# Editing a nanobody against a GyrI-like domain-containing protein

The target was a GyrI-like domain-containing protein from Bacillota: MEIIEKDGFKVVGIQVVADWQGLHKEMPDTWKVFKQRVHEINHRVRDKMMDISLQYEAELYTQIICVEVEADNEVPEGMVTCLIPKQKYIHYYHEGSLQEIAQSFSKMYRWADEHKYKTDQFKIDYGYVQNGSEEGHDLYVRAK

The starting nanobody, numbered sequentially like the target, was: EVQLVESGGGLVQAGGSLRLSCVASGIKLGGNPMAWYRQPPGNERDWVATIVGGFTEYADSVKGRFTVSRDNAKNTLYLQMNSLEPEDTATYYCWDEFRQIWGQGTLVTVSS

Predicted complex (target, then binder):
């Protein structure tokens, strides 16, 4: 676990708004659609994709399955763009299964409490590749 | 207002069992990450157990003796504590990870 600061960046992707059960139901199909459509996104900084938890409000999660872009001149139909500001994170490299990522985030929040860092619901799960062959994921939890 | 309220604490003899409850109000627990922590008298708060969706994880000191579970119909998180030891004496708190809120705690005292 480490504290880092990341510069601001822009993303383009597909937004999902759902409760916890709805996320588990909708996210697999949304990932399938996004992987099929990511070639429509111009000016991608990298090919690796990510899942960002943007907010939790009124018992609904707002997620974006996305890729980093240099510019946002054209946003494909059914996609959105978002600016992520320069901010601090707790960082953890996750090497386990995808099913264990939520457990890794819980360990990051536990580590933050032990070390007296303030956090919130904003988090990044980075490292998805087209064929699912990624070795691991870089996980980020916003620190204040 | 969103609240977590723990109950089920009390005095129990070593080797006994106790079940703690954490009832959520103003929110639905769902599959949200939840945890139990404990604070022994005069010491810092220690992690005990976590539940995330269907996954559970335990501190080494309680593995095999404690079980965390959740009943979404009752909007309640449970901690079943078996084979209690005097070292388990603490105030037990539930923690909602996504909302970053604590309950007020319930005292468990294990006598030798």
């Amino acid at each position: 676990m480490e504290i880092i600061e990341k510069d601001g960046f822009k993303v383009v992707g597909i937004q999902v708004v759902a409760d916890w059960q709805g996320l588990h139901k909708e996210m697999p199909d949304t990932w399938k659609v996004f992987k099929q459509r990511v070639h429509e996104i111009n000016h991608r900084v990298r090919d690796k994709m990510m899942d960002i938890s943007l907010q939790y409000e009124a018992e609904l999660y707002t997620q974006i399955i996305c890729v980093e872009v240099e510019a946002d001149n054209e946003v494909p139909e059914g996609m959105v763009t978002c600016l992520i500001p320069k901010q601090k994170y707790i960082h953890y490299y996750h090497e386990g299964s995808l099913q264990e990522i939520a457990q890794s985030f819980s360990k990051m929040y536990r580590w933050a409490d032990e070390h007296k860092y303030k956090t919130d619901q904003f988090k990044i799960d980075y490292g998805y590749v087209q064929n699912g062959s990624e070795e691991g994921h870089d996980l980020y939890v916003r620190a204040k | 207002e969103v609240q977590l309220v723990e109950s089920g604490g009390g005095l129990v003899q070593a080797g006994g069992s106790l079940r703690l409850s954490c009832v959520a109000s103003g929110i639905k627990l769902g599959g949200n990450p939840m945890a139990w922590y404990r604070q022994p008298p005069g010491n810092e708060r220690d992690w005990v157990a976590t539940i995330v969706g269907g996954f559970t994880e335990y501190a080494d000191s309680v593995k095999g003796r404690f079980t965390v579970s959740r009943d979404n119909a009752k909007n309640t998180l449970y901690l079943q504590m078996n084979s209690l030891e005097p070292e388990d004496t603490a105030t037990y708190y539930c923690w909602d990870e996504f909302r970053q809120i604590w309950g007020q705690g319930t005292l468990v005292t294990v006598s030798s």

All structures and outcomes here were predicted by a model, and none was tested by experiment.

## G31W+E97L

The first design put tryptophan in the binder's CDR1 and leucine in CDR3. The starting template had no reliable placement on the target, so the old residues had no assignable partners. The pair ranked worse. Its placement was also uncertain, leaving no contacts to explain why.

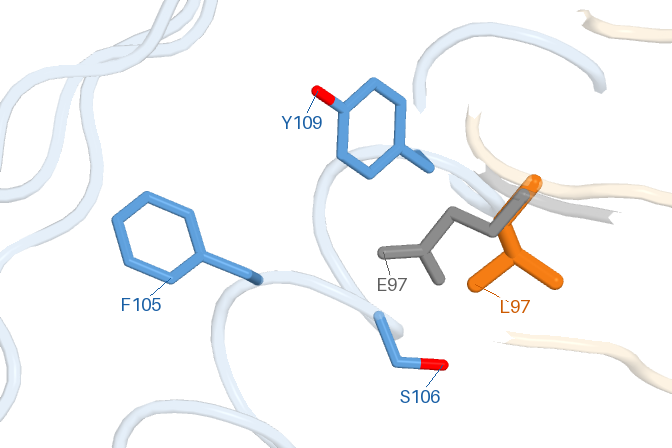
E97L is shown with target F105, S106 and Y109, with the old side chain gray, the new one orange and target residues blue. Only one of the repeated predictions is pictured each time, with dashes for its possible hydrogen bonds; a bond that most other predictions lack is treated as absent in the text.

## N32M+F55N

Still without known contacts, binder N32 in CDR1 became methionine and F55 in CDR2 became asparagine. The calculation disfavored this design and again settled on no clear complex.

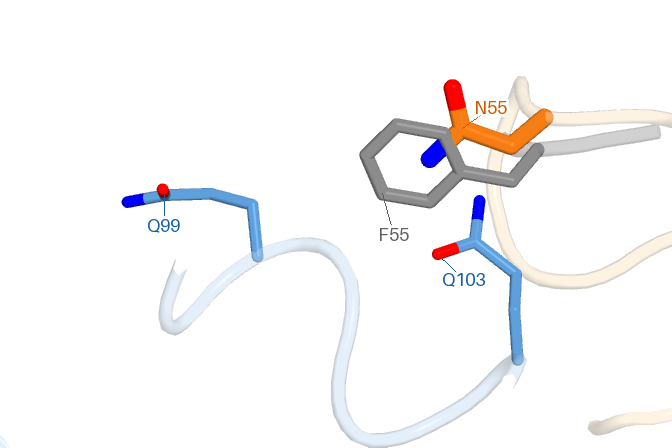
F55N is shown with target Q99 and Q103.

## N32S+G53W

Next, binder N32 was shortened to serine, while G53 in CDR2, whose partners were equally unknown, became a bulky tryptophan. These edits were predicted to impair binding. No dependable interface emerged to suggest a cause.

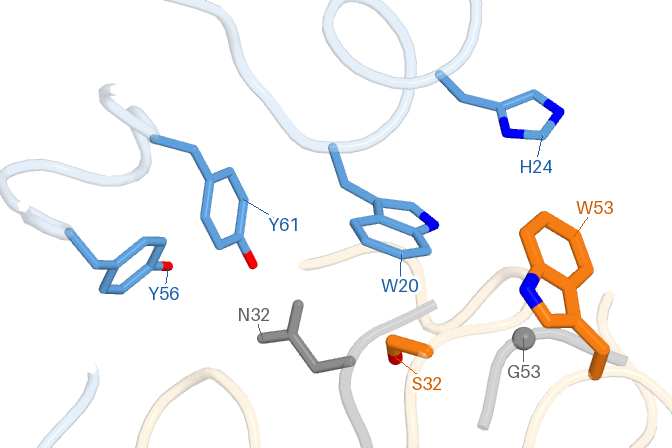
N32S+G53W appears with target W20, H24, Y56 and Y61.

## G26A+T50V

On the same unplaced template, G26A added a methyl group in CDR1, and T50V exchanged a hydroxyl for a methyl in CDR2. The design ranked worse, and how it met the target remained unresolved.

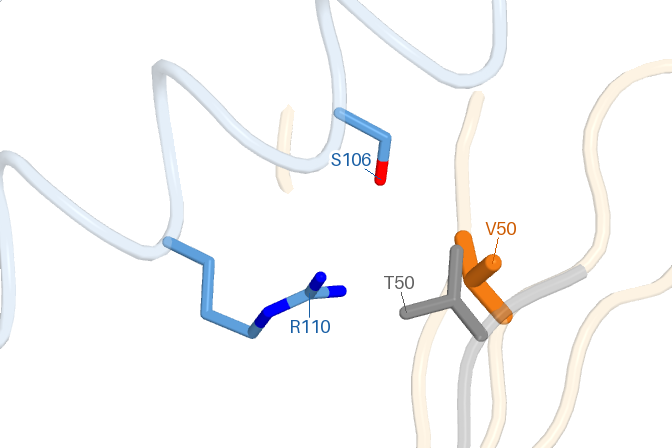
T50V appears with target S106 and R110.

## N32E+F55W

Binder N32 and F55, still without assigned partners, were now replaced by an acid and a larger aromatic ring. This design ranked better and became the template.

A defined complex appeared, with binder E32 against target W20 and binder W55 against the target's helical Q103 and K107. A broad indole can cover the methylene groups of such long polar side chains, though neither edit could be credited alone.

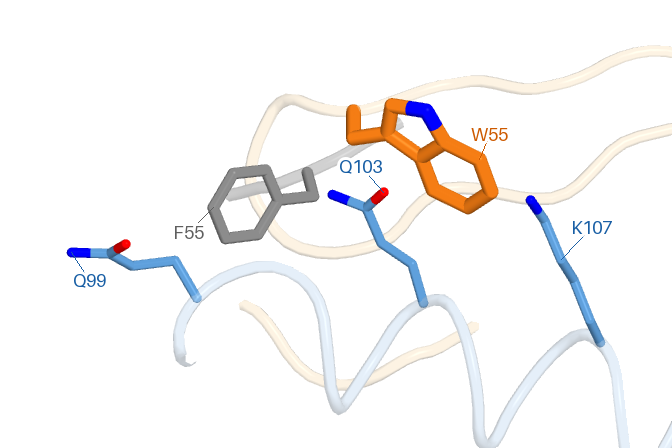
F55W is shown with target Q99, Q103 and K107.

## W55T

Binder W55, which lay against target Q103 and K107, was cut down to threonine. The ranking was essentially unchanged, and the template kept tryptophan. T55 still touched Q103 but not K107, suggesting that the large ring and its K107 contact were dispensable in this template.

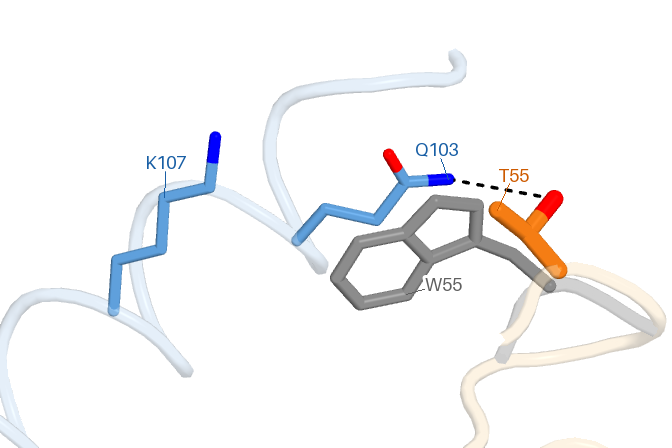
W55T is shown with target Q103 and K107.

## P33A

Alanine replaced binder P33, a CDR1 residue resting on target W20. The edit was disfavored by the calculation, and the binder's placement became uncertain. Proline restricts the backbone, so it may have held the loop in a shape that suited the target.

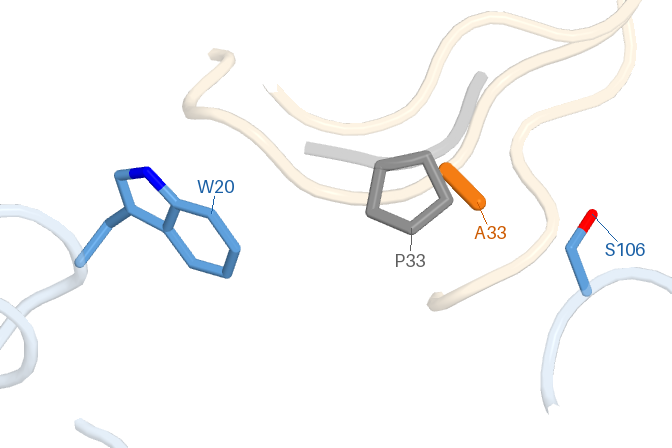
P33A appears with target W20 and S106.

## G30N+F98H

Binder G30, which had no consistent partner, became asparagine. In CDR3, F98, which leaned on target W20 and Y61, became histidine. The pair was predicted to improve binding greatly, and both edits entered the template.

N30 now reached target W20. H98 kept both aromatic contacts and added a hydrogen bond to target Y61, which also bonded to binder E32. Histidine plausibly suited this spot because it offered a flat ring together with a polar partner for tyrosine, but its contribution was not separated from that of N30.

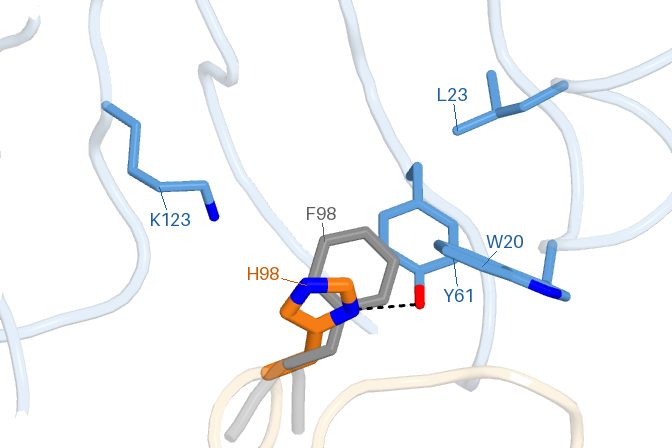
F98H is shown with target W20, L23, Y61 and K123.

## W55H+W95M

Two binder tryptophans gave way to histidine and methionine. In this template, W55 touched target Q103 and K107 and hydrogen-bonded to Q103, while W95 in CDR3 lay against target Y109. The design ranked far worse.

H55 only grazed Q103, and M95 had no lasting contact. Binder P33 gained contact with target W20, but binder N30, R99 and Q100 lost their respective interactions with target W20, E59 and D120. Since threonine had been tolerated at 55 in an earlier template, W95M was the likelier cause, perhaps by unsettling CDR3, although it was not tried alone.

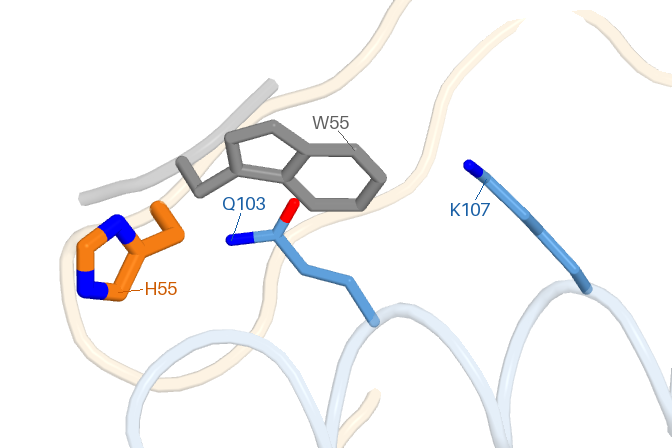
W55H appears with target Q103 and K107.

## N30F+H98D

Binder N30, beside target W20, became phenylalanine, and H98, which touched W20 and bonded to target Y61, became aspartate. The calculation strongly disfavored the pair and gave no reliable complex. A short acid may have fitted poorly among aromatic rings, or phenylalanine may have crowded CDR1.

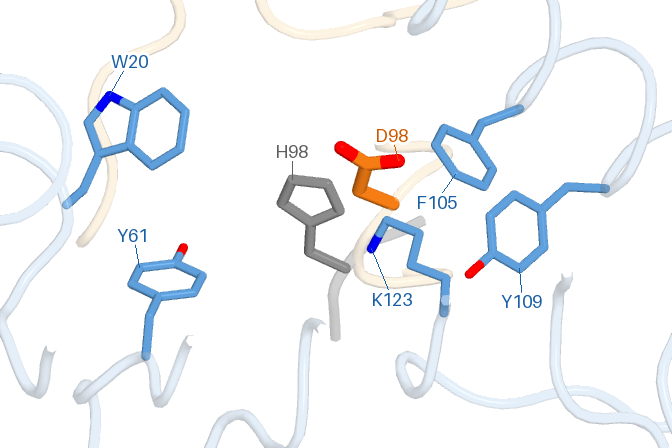
H98D is shown with target W20, Y61, F105, Y109 and K123.

## I27Y+Q100V

Tyrosine replaced binder I27, which contacted target E59, and valine replaced Q100, which lay along the target loop at D120 and Q121. A large impairment of binding was predicted.

Y27 hardly reached E59, V100 kept both loop contacts, and binder W55 lost its hydrogen bond to target Q103. Valine may have suited that polar loop less well than glutamine, but the bulkier tyrosine could also have been responsible.

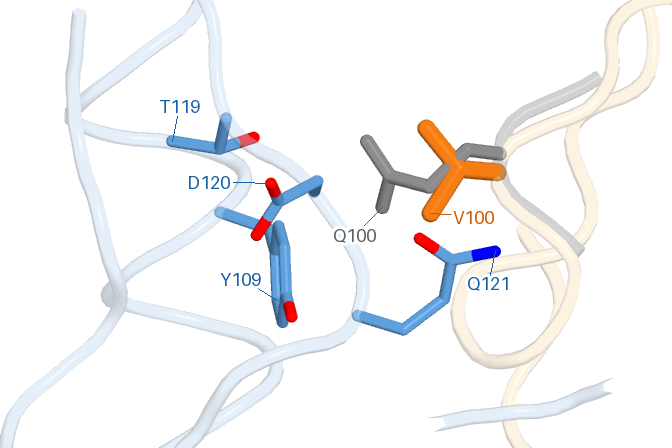
Q100V appears with target Y109, T119, D120 and Q121.

## W55F+H98F

Binder W55 and H98, hydrogen-bonded to target Q103 and Y61 respectively, both reverted to phenylalanine. This design ranked far worse and could not be placed with confidence. Phenylalanine lacks a ring nitrogen, so the loss of both bonds was a plausible reason. F98 had allowed a defined complex earlier, however, so it probably did not explain the lost placement by itself.

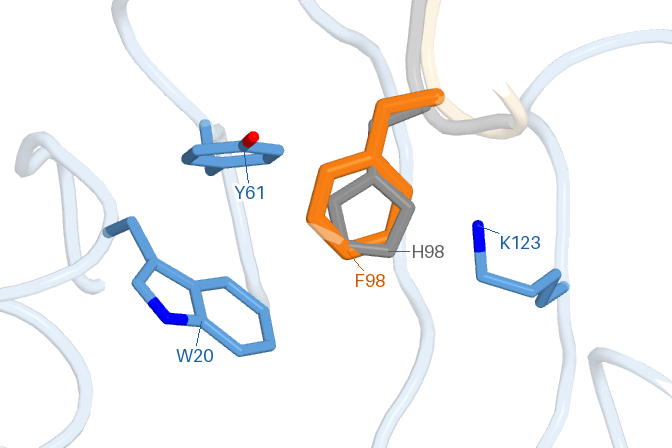
H98F is shown with target W20, Y61 and K123.

## I27L

Binder I27, in CDR1 against target E59, became its isomer leucine. The calculation showed no real preference, and the template stayed as it was. L27 only brushed E59, suggesting that close contact there mattered little.

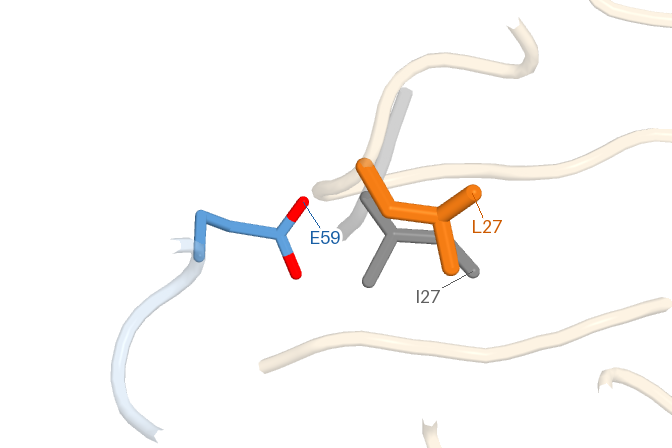
I27L is shown with target E59.

## R99K

Lysine replaced binder R99 in CDR3. The arginine had rested on target Y56, hydrogen-bonded to it and formed a salt bridge with target E59. The edit was favored by the calculation and carried forward.

K99 still lay against Y56 but made neither polar bond. Binder V52 gained contact with target Q103, while binder E32 lost its bond to target Y61 and binder E97 left target S106. The contacts did not readily explain the gain, though a slimmer cation may have let the binder settle differently.

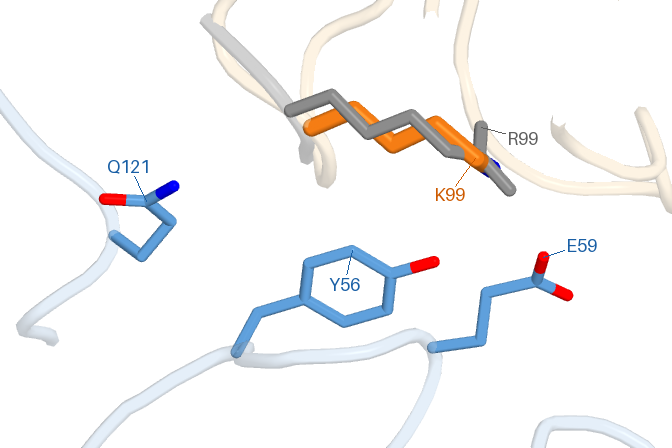
R99K appears with target Y56, E59 and Q121.

## T50E+K99F

Binder T50, which skimmed target S106 and R110, became glutamate, and K99, against target Y56, became phenylalanine. Together they were predicted to impair binding severely. No trustworthy complex remained to show a salt bridge or ring stacking. A partly buried charge at 50, or the loss of a flexible cation at 99, could have been the cost.

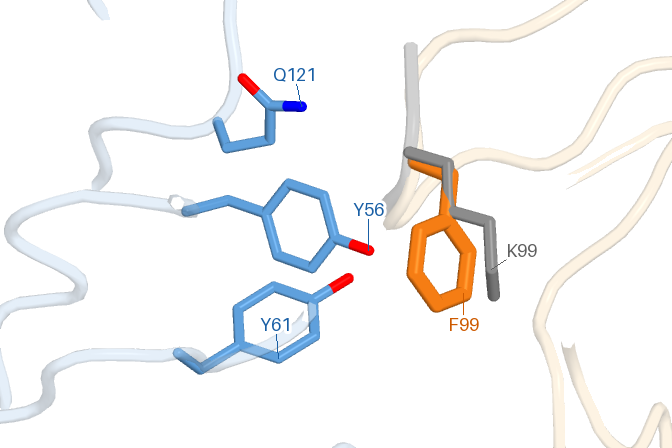
K99F is shown with target Y56, Y61 and Q121.

## V52P

Proline replaced binder V52, which sat against the target helix at A102 and Q103. The edit was strongly disfavored, and the interface was no longer well defined. Proline removes a backbone hydrogen-bond donor and limits rotation, so it probably distorted CDR2.

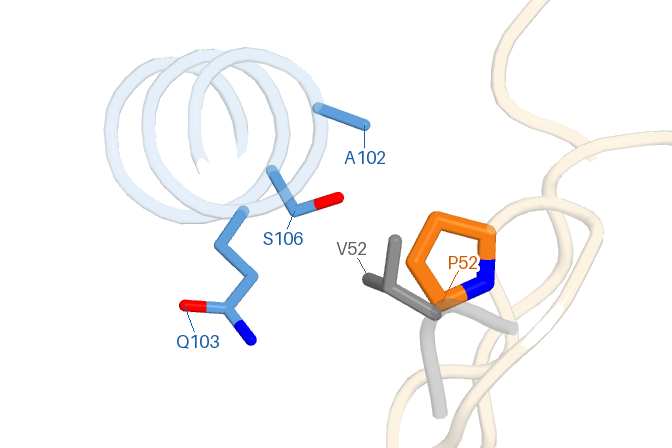
V52P appears with target A102, Q103 and S106.

## E32D+V52L

Binder E32, on target W20, was shortened to aspartate, while V52, on target A102 and Q103, grew to leucine. The design ranked worse.

D32 traded the W20 contact for a hydrogen bond to target Y61, and L52 kept both partners. Binder Q100 gained a bond to target T119, and binder W102 met target D113. These added contacts left the decline unexplained.

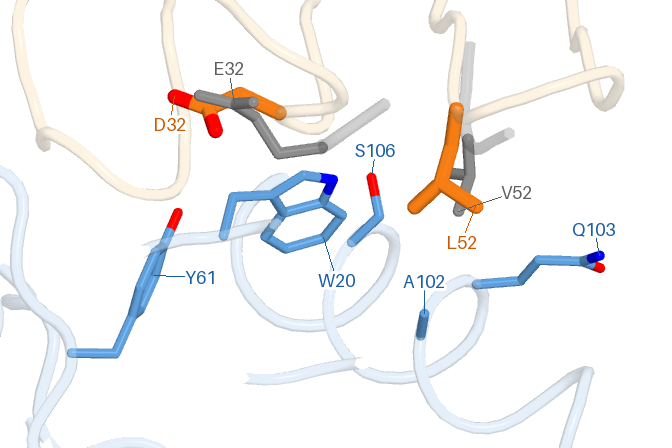
E32D+V52L is shown with target W20, Y61, A102, Q103 and S106.

## I27L+G54E

Leucine again replaced binder I27 beside target E59, now with glutamate replacing G54, a CDR2 residue without a stable target contact. The pair was predicted to improve binding, and both edits were kept.

L27 only grazed E59, E54 found no steady partner, and binder E32 and H98 lost contact with target W20. I27L alone had been neutral on an earlier template, which pointed tentatively to G54E. The contacts offered no reason, although loop shape or overall charge might have contributed.

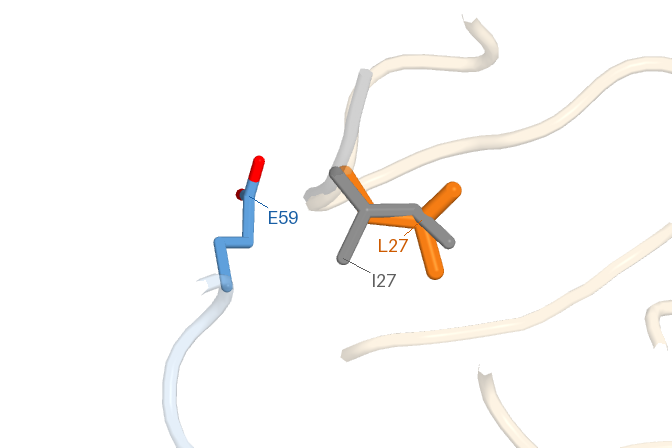
I27L appears with target E59.

## I27L+G30N+N32E+G54E+F55W+F98H+R99K

That last template was the best design overall. It ranked far better than the start and had a confidently predicted interface.

Its sequence was: EVQLVESGGGLVQAGGSLRLSCVASGLKLNGEPMAWYRQPPGNERDWVATIVGEWTEYADSVKGRFTVSRDNAKNTLYLQMNSLEPEDTATYYCWDEHKQIWGQGTLVTVSS

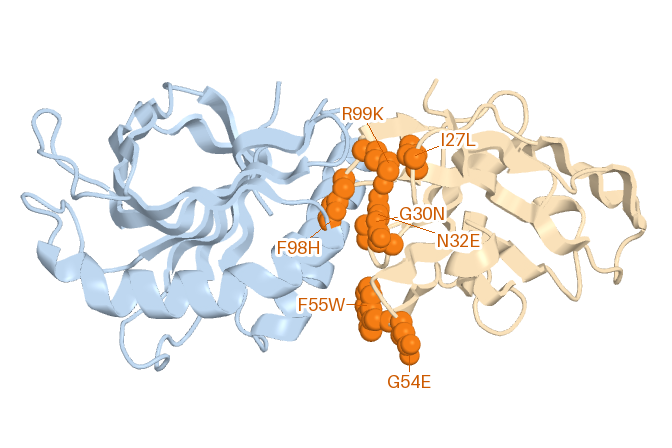
The whole final complex is shown with the target pale blue, the binder pale orange and side chains that differ from the start as orange spheres.

## What the predictions favored

In the final model, CDR3 carried much of the interface. Binder E97 met target Y109, H98 bonded to target Y61, K99 lay on target Y56, and Q100 followed target D120 and Q121. In the other loops, binder N30 touched target W20, while V52 and W55 covered the target helix at A102, Q103 and K107.

Binder E44, R45 and E57 formed salt bridges with target K116, D113 and R110, respectively. Framework residues Y37 and W102 also lay against target D113, and W47 against target R110. None of these was edited, so their importance remained untested.

The predictions favored a binder with a ring able to hydrogen-bond at 98, lysine over arginine at 99, proline at 33 and valine at 52. Asparagine at 30 and glutamates at 32 and 54 were favored within paired edits. Position 27 accepted isoleucine or leucine, and 55 accepted tryptophan or, in an early template, threonine.

They argued against removing proline at 33 or introducing it at 52. Less certainly, because the edits came in pairs, they disfavored replacing W95, placing an acid at 50 or 98, and making 30, 99 or 100 hydrophobic. Extra contacts alone did not ensure a better ranking: this target's modelled preference was for polar side chains against its aromatic residues, probably on loops that kept their shape.